# Shaping an antibody interface on a Bacillus MaoC-like protein

The target is a MaoC-like domain-containing protein from Bacillus, possibly a single domain of it.

Target sequence: MKTIEFIISEADIEAFAHVSGDFNPVHLDQEYAKVHGFPNRISHGLLTMGKVWSVLSSHFLKPNDLPYSYEMKFIAPVFVGDTVTLSINHVGDKWTIKGVCAKKPIINATILIKQ

The binder is an antibody Fv, starting from these sequences: VH: EVQLQQSGPELVKPGASVKMSCKASGYTLTSNVMHWVKQKPGQGLEWIGYINFRIGAAKYNEKFKGKATLTSDKSSSTAYMELSSLTSEDSAVYYCARGWHARYWGQGTLVTVSA VL: DIVMTQSPATLSVTPGDRVSLSCRASQSIGDGLHWYRQKSHESPRLLIKYASRLESGIPSRFSGSGSGSDFTLSINSVEPEDVGVYYCQNLYSPPFTFGSGTKLEIK

Predicted structure:
């Protein structure tokens, strides 16, 4: 089992909104997020998935290893500036990833990868 | 206090191009988005697009693709708009507006296209 | 493109009147709508954020309501300084289109 960290930055959120077309203000405007009961802007779910993939691929995979299934359960929001700690295990094609912030679960993911 | 200072009025001939500027000053910016808006005399507001200073990318209203080109200089906090192949339909006041929510507006740049 | 339809086109009122301005989006935009006032020969000024949030420095006589596709700007007692054109804008998704405006005049 390996543990690796990432952070969702302001730049990440802005770039993802531009690319995805998802401009929901809960992701982009701190005032809006606070008024709606969040301590900060929240990550797009798909951006979090992309970050998890980036960590997995850069640390454990070869360029030609390709996913054929990717499922993520969103347990809690990920906020801009939070440090997400991933615990990563695999057996065969199946990779299981658990993500926490400040020891609280935020995501669980299962990725199936042909090597 | 936030100020957006736009370049002065332009009198140009049909078929020419014009490039105008919008410089932000007076605070540390929390948003990297600059919108551009057209208003023909006696008419309403028309969204042209925005430029993001952090990622260097522009998003255009389809109506203005090929007409307007948005660029920026991050070090000087200045956004630029170039209008090409000018016709009388391009005679208008052009505003810049800063922030995802267009909270801060420039004073406008008058463009007059006259044969 | 999301079309923003404002009504009425012109509203003539007496100071002290309570008025309501309508804006309808062609599809749901949640609460991603802003209201602006543009006085003659001036830049637009933000009044209401996200359908109902009053911008700092705007008088409390202004209020906004609605969500989804139907939105209202209300002025509970019009003052002479409120003359101008009022625009709504979609800020939910690009293109960030404006409505055609409602002109507020004093009789």
């Amino acid at each position: 089992m390996k543990t690796i960290e990432f952070i969702i930055s302001e730049a990440d959120i802005e770039a993802f909104a531009h690319v995805s077309g998802d401009f929901n203000p809960v992701h982009l405007d701190q005032e809006y997020a606070k008024v709606h009961g969040f301590p900060n802007r929240i990550s797009h779910g798909l951006l979090t998935m992309g970050k998890v993939w980036s960590v997995l691929s850069s640390h454990f995979l070869k360029p030609n290893d390709l996913p054929y299934s990717y499922e993520m359960k969103f347990i809690a929001p990920v906020f801009v500036g939070d440090t997400v700690t991933l615990s990563i295990n695999h057996v065969g094609d199946k990779w299981t990833i658990k993500g926490v912030c400040a020891k609280k679960p935020i995501i669980n993911a299962t990725i199936l990868i042909k090597q | 206090e936030v100020q957006l200072q736009q370049s002065g009025p332009e009198l140009v001939k049909p078929g020419a191009s014009v490039k105008m500027s919008c410089k932000a000053s007076g605070y540390t910016l929390t948003s990297n988005v600059m919108h551009w808006v057209k208003q023909k005399p006696g008419q309403g507001l028309e969204w042209i697009g925005y430029i993001n200073f952090r990622i260097g990318a522009a998003k255009y209203n389809e109506k203005f693709k090929g007409k307007a080109t948005l660029t920026s200089d991050k070090s000087s906090s200045t956004a630029y708009m170039e209008l090409s192949s000018l016709t009388s339909e391009d005679s208008a006041v052009y505003y810049c507006a800063r922030g995802w929510h267009a909270r801060y507006w420039g004073q406008g740049t008058l463009v007059t296209v006259s044969a | 493109d999301i079309v923003m339809t404002q009504s009425p086109a012109t509203l003539s009122v007496t100071p002290g009147d309570r008025v309501s301005l309508s804006c309808r989006a062609s599809q749901s935009i949640g609460d991603g709508l802003h209201w602006y006032r543009q006085k003659s020969h001036e830049s637009p000024r933000l009044l209401i954020k996200y359908a109902s949030r009053l911008e700092s420095g705007i008088p409390s006589r202004f209020s906004g309501s609605g969500s989804g596709s139907d939105f209202t700007l209300s002025i509970n007692s019009v003052e002479p300084e409120d003359v101008g054109v009022y625009y709504c804008q979609n800020l939910y998704s690009p293109p960030f289109t404006f409505g055609s405006g409602t002109k507020l005049e004093i009789k």

The site comprises a helical stretch from Glu10 to His18, loop residues Phe23 and Asp29, and further helical residues including Pro25, Leu28, Glu31, Tyr32, Val35 and His36. H: and L: mark the binder's heavy and light chains, each numbered sequentially, and unprefixed residues are the target's. All structures and binding effects here are computed, not measured, and may be mistaken.

## The heavy and light CDR2 loops

Q: H:Gly56 has no steady target contact, and L:Arg53 rests on Val35. Rank H:G56D plus L:R53M against the starting design: which binds more strongly?

A: The variant is predicted to be stronger and becomes the running best. L:Met53 lies against both Glu31 and Val35, H:Asp56 stays clear, and H:Lys59 gains a hydrogen bond to the His18 backbone. Methionine may suit the nonpolar valine, but neither swap is tested alone.

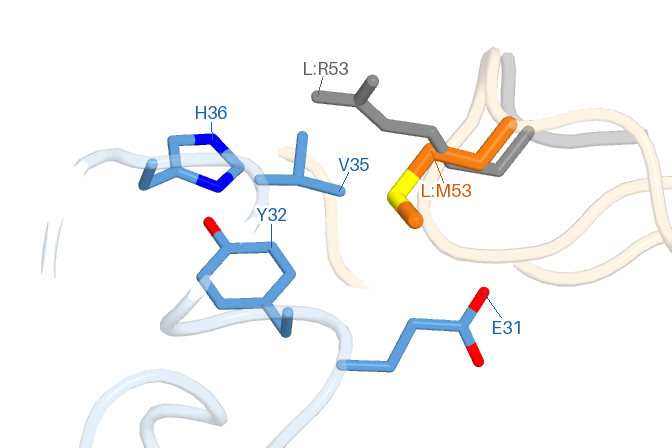
L:R53M near Glu31, Tyr32 and Val35, with the old side chain gray, the new one orange and target residues blue. The close-ups each come from a single predicted structure, whose polar contacts are dashed; the text counts only contacts that most of the models share.

Q: H:Asn52 hydrogen-bonds to Glu14. Is H:N52L tolerated without loss of affinity?

A: Yes, predicted affinity even improves, and the swap is kept. Leucine packs against Glu14 and His18, while the H:Asn32 backbone picks up a hydrogen bond to Glu14. Nonpolar cover on this helix apparently outweighs asparagine's bond.

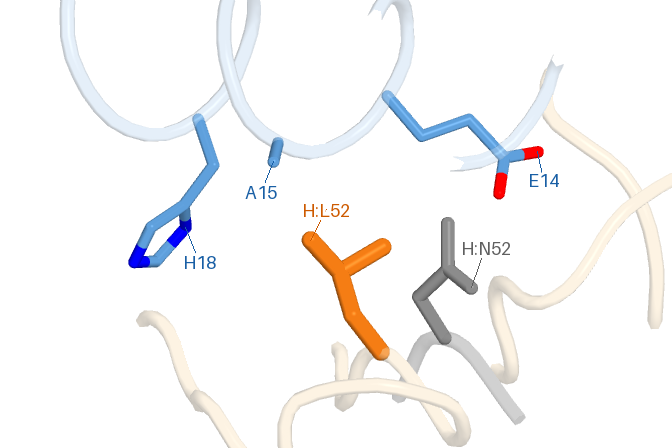
H:N52L beside Glu14, Ala15 and His18.

## Around Pro25, Asp29 and Glu31

Q: H:Tyr50 touches His18 and Phe23, H:Leu52 meets Glu14 and His18, H:His101 hydrogen-bonds to Asp29, and L:Tyr50 lies against Pro25, Asp29 and Tyr32. With H:Y50H, H:L52Y, H:H101R and L:Y50K, would the complex be more or less stable?

A: Far less stable, by prediction. The variant has no reliable docked position, so its contacts cannot be read. Disturbing both chains' footholds at once may be too much.

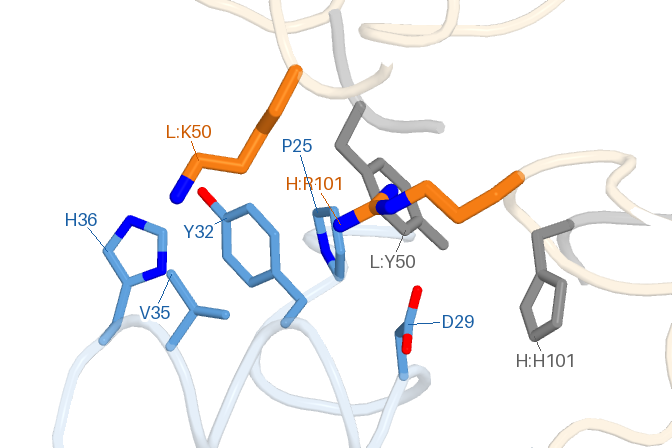
L:Y50K and H:H101R with Pro25, Asp29 and Tyr32.

Q: L:Gly32 makes no lasting contact. Can I order L:G32V without worrying about losing binding?

A: Binding is expected to hold steady, and the running best stands. Valine reaches Pro25, but L:Met53 loses contact with Tyr32, perhaps cancelling the benefit.

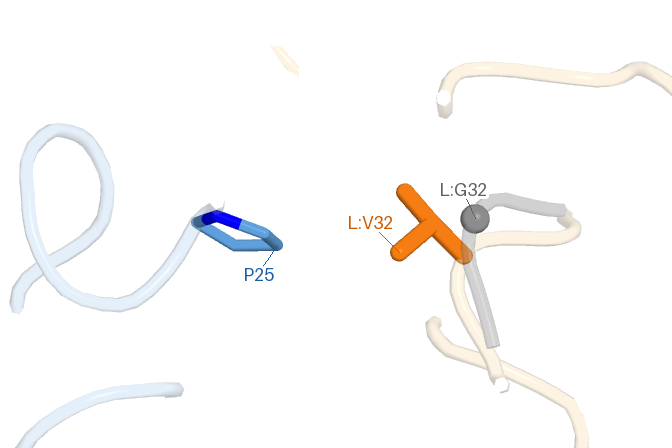
L:G32V next to Pro25.

Q: H:His101 bonds to Asp29, L:Leu91 grazes Phe23, and neither H:Arg103 nor L:Gly32 holds a steady contact in the running best. Say we engineer in H:H101K, H:R103E, L:G32V and L:L91G. Gain, loss, or no real change?

A: A predicted gain, and all four are carried forward. H:Lys101 forms salt bridges with both Asp29 and Glu31, and L:Val32 meets Pro25, while H:Glu103 and L:Gly91 stay off the target. A positive charge between two carboxylates is a plausible cause, though lysine's share is not isolated.

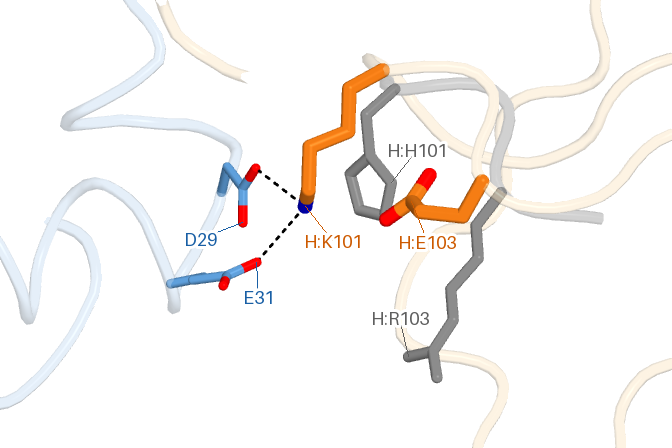
H:H101K and H:R103E with Asp29 and Glu31.

Q: L:Met53 lies on Glu31 and Val35, and L:Gly91 has no steady partner. How would you characterise the impact of L:M53R plus L:G91I on the bound state?

A: It is destabilised in the model, so both are dropped. Arginine keeps Val35 and adds a salt bridge to Glu31, while isoleucine finds no partner. However, heavy-chain packing on Ala11, Glu14 and His18 thins, suggesting that a local bridge can come with costs elsewhere.

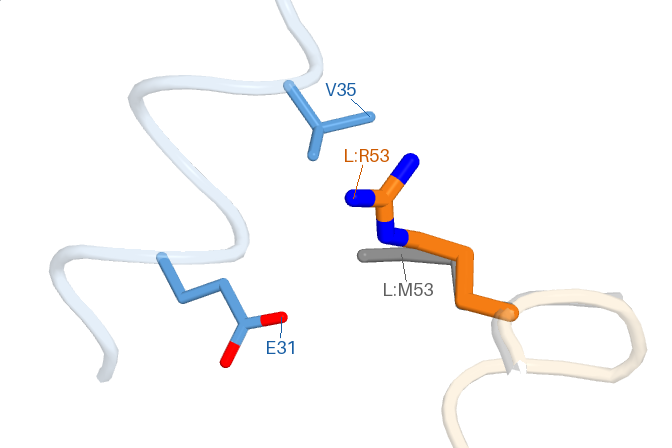
L:M53R beside Glu31 and Val35.

Q: H:Lys101 bridges Asp29 and Glu31, L:Asp31 hydrogen-bonds to Tyr32, L:Val32 touches Pro25, and L:Met53 covers Glu31 and Val35. Which binds more strongly, the running best or a variant with H:K101H, L:D31N, L:V32L and L:M53R?

A: The running best, by a wide predicted margin. Histidine offers only a hydrogen bond to Asp29, and asparagine merely brushes Tyr32. Leucine keeps Pro25, but arginine holds only Val35. The loosened grip on the acidic pair probably contributes.

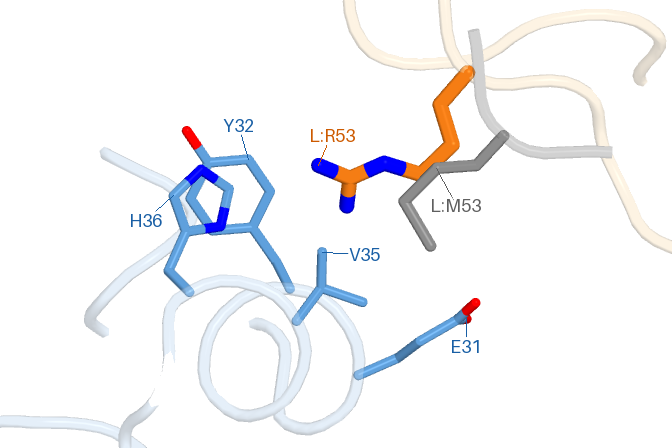
L:M53R near Glu31, Tyr32 and Val35.

## The Glu10 to His18 helix and the aromatic contacts

Q: H:Arg54 forms salt bridges with Glu10 and Glu14 and touches Ala11, while L:Asp31 bonds to Tyr32. Are H:R54G and L:D31R tolerated together?

A: Yes, with predicted affinity about unchanged, though neither is adopted. Both positions lose their contacts, but H:Asn32 and H:Trp100 now hydrogen-bond to Glu14. These may compensate, and exposed salt bridges are often worth little because water competes for the charges.

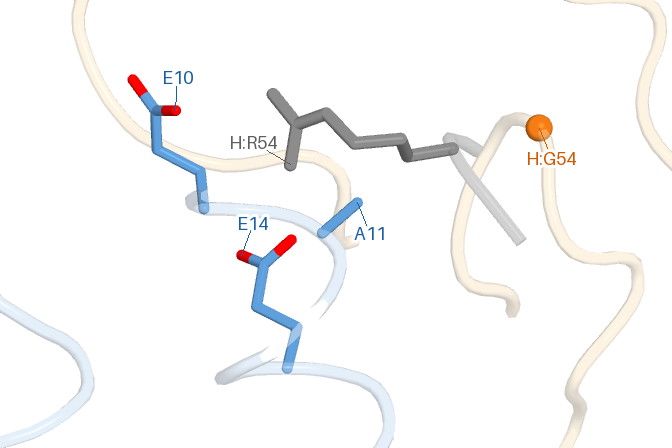
H:R54G with Glu10, Ala11 and Glu14.

Q: H:Tyr50 hydrogen-bonds to His18 and packs against it and Phe23. If H:Y50S goes in, is the complex more or less stable?

A: About equally stable in the model, so tyrosine stays. Serine makes no steady contact, but H:Ile55 gains Glu14, L:Asp31 bonds to His36, and L:Val32 reaches Tyr32. Small adjustments seem to make up for the ring.

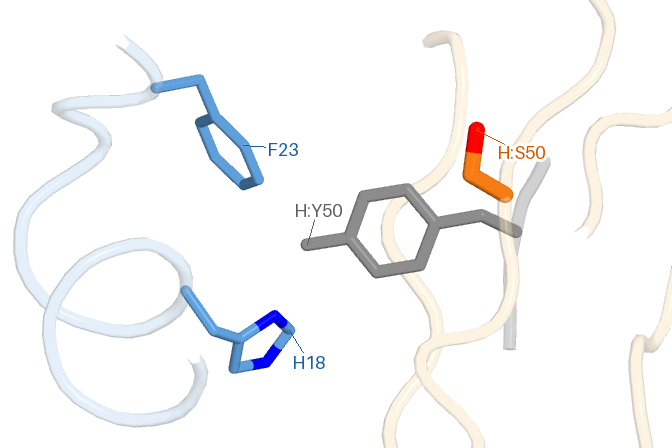
H:Y50S near His18 and Phe23.

Q: H:Asn32 grazes Glu14, H:Arg54 bridges Glu10 and Glu14, framework residue L:Lys49 pairs with Glu31, and L:Phe96 rests on Phe23. Can I safely order H:N32H, H:R54N, L:K49G and L:F96I?

A: No, binding is expected to drop. Histidine hydrogen-bonds to Glu14 and touches Ala11, and asparagine keeps only Ala11. Glycine and isoleucine lose their partners, and H:Lys101 also lets go of Glu31. Since an earlier variant manages without H:Arg54, the losses at Glu31 and Phe23 are likelier causes.

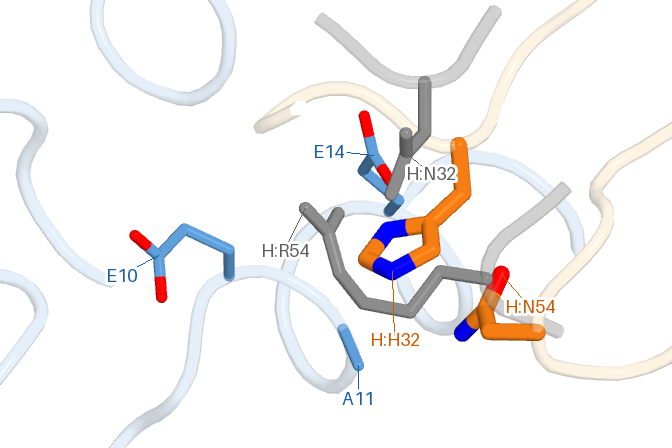
H:R54N and H:N32H beside Glu10, Ala11 and Glu14.

Q: H:Arg54 bridges Glu10 and Glu14, H:Trp100 covers Phe23 and Leu28, L:Tyr50 hydrogen-bonds to Asp29, and L:Phe96 meets Phe23. Say we introduce H:R54I, H:W100Y, L:Y50F and L:F96M. Gain, loss, or no real change?

A: A predicted loss. Isoleucine touches only Ala11, while tyrosine retains tryptophan's partners and adds Glu14. Phenylalanine keeps its packing but lacks the hydroxyl for Asp29, methionine scarcely reaches Phe23, and H:Lys101 loses its Glu31 bridge. Weaker holds on the acidic pair and Phe23 may again be responsible.

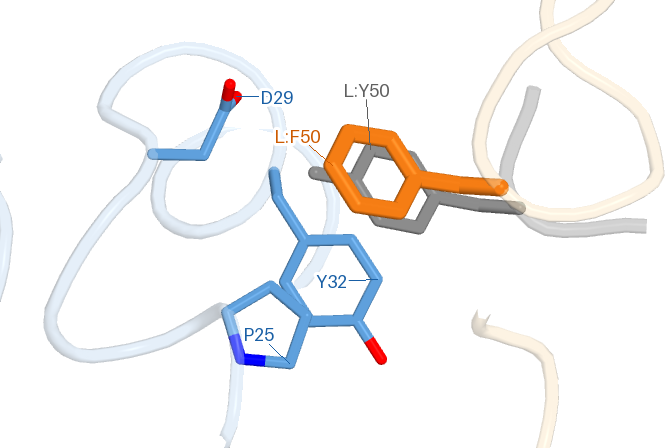
L:Y50F with Pro25, Asp29 and Tyr32.

## Heavy-chain positions along the helix

Q: H:Tyr50 contacts His18 and Phe23, and H:Leu52 now rests on Glu14 alone. How do H:Y50K and H:L52M affect the bound state?

A: It is essentially unaltered in the model, and neither is kept. Lysine lies against Phe23 and methionine spans Glu14 and His18, while L:Phe96 slips off Phe23. The long chains may replace enough of the lost packing.

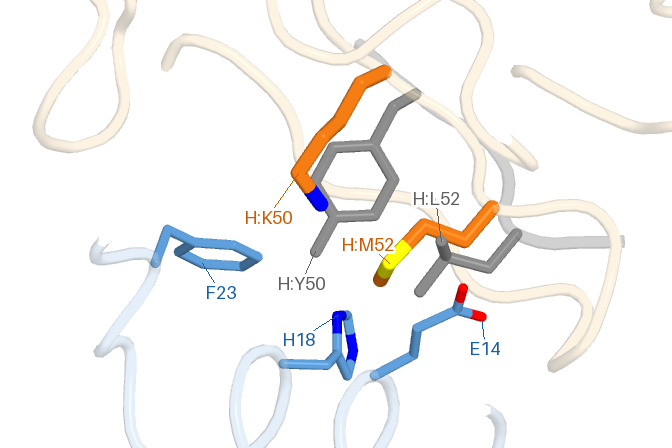
H:L52M and H:Y50K near Glu14, His18 and Phe23.

Q: H:Leu52 sits against Glu14. Rank H:L52I against the running best: which is stronger?

A: Neither, as their predicted binding looks equivalent, and leucine remains. Isoleucine keeps Glu14, which H:Ile55 now touches too. Nonpolar bulk seems to matter more here than exact shape.

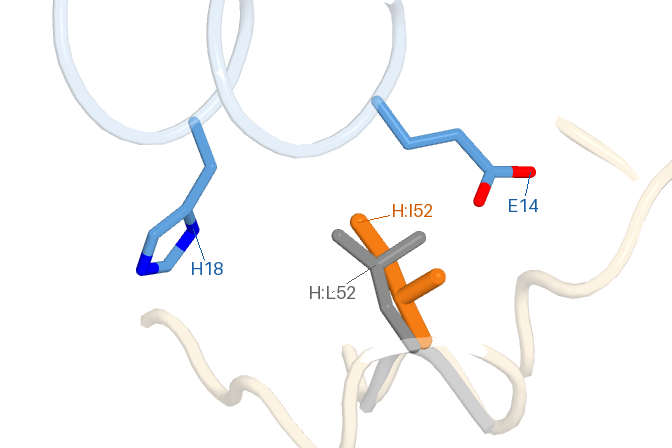
H:L52I beside Glu14 and His18.

Q: H:Ser31 has no steady target contact. Is H:S31D tolerated?

A: Yes, computed affinity is about the same, and the running best is unchanged. Aspartate makes no contact either, so its charge probably faces water.

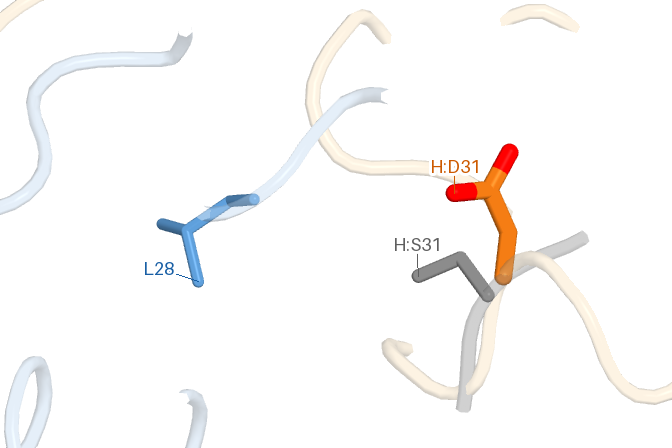
H:S31D with Leu28.

Q: H:Leu52 touches Glu14, and H:Lys59 lies against His18 and Phe23. Would H:L52R plus H:K59R make the complex more or less stable?

A: Much less stable, the model predicts, and both are discarded. H:Arg52 touches Glu14 without forming a salt bridge, H:Arg59 bonds to the His18 backbone and keeps Phe23, and H:Arg54 loses Glu10 and Ala11. Crowded positive charges may unsettle the loop, though the two effects cannot be separated.

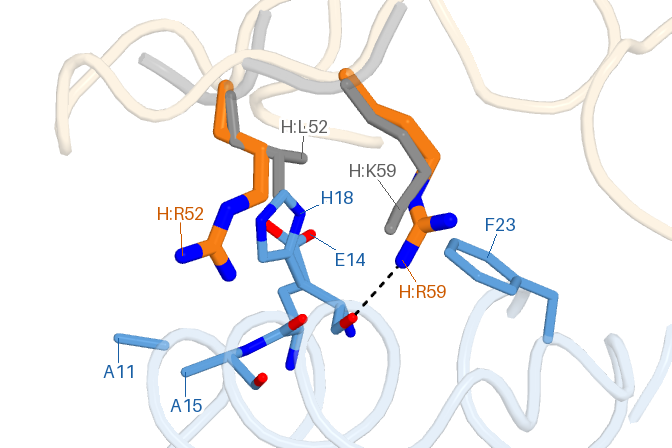
H:K59R and H:L52R near Ala11, Glu14, His18 and Phe23.

## What this target wants

The overall best carries H:N52L, H:G56D, H:H101K, H:R103E, L:G32V, L:R53M and L:L91G. It has a confidently modelled interface and is predicted to bind far better than the start.

Final sequences: VH: EVQLQQSGPELVKPGASVKMSCKASGYTLTSNVMHWVKQKPGQGLEWIGYILFRIDAAKYNEKFKGKATLTSDKSSSTAYMELSSLTSEDSAVYYCARGWKAEYWGQGTLVTVSA VL: DIVMTQSPATLSVTPGDRVSLSCRASQSIGDVLHWYRQKSHESPRLLIKYASMLESGIPSRFSGSGSGSDFTLSINSVEPEDVGVYYCQNGYSPPFTFGSGTKLEIK

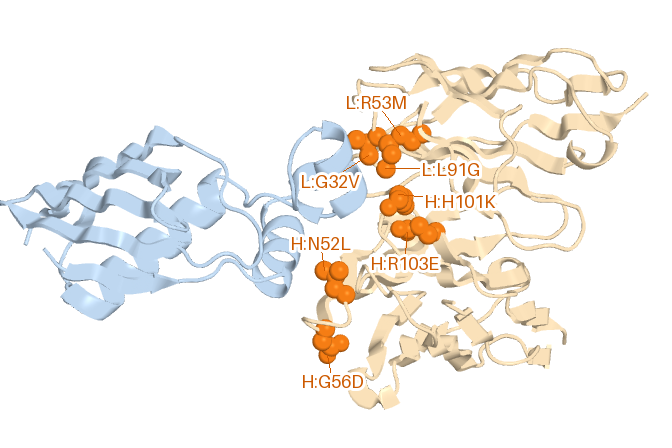
The final complex, with the target pale blue, the binder pale orange and changed side chains as orange spheres.

The predictions favor holding Asp29 and Glu31 with lysines at H:101 and L:49 and the hydroxyl of L:Tyr50. They favor aromatic cover for Phe23 from H:Trp100 and L:Phe96, and methionine at L:53 against Val35. These preferences are inferred from combined swaps. The clearest single lesson is a medium-sized nonpolar side chain at H:52, against Glu14.

H:Tyr50, H:Arg54 and L:Asp31 look replaceable despite their contacts. The predictions argue against loosening the hold on Glu31, especially while also uncovering Phe23, and against adding arginines together at H:52 and H:59. An acidic site does not appear to reward positive charge everywhere.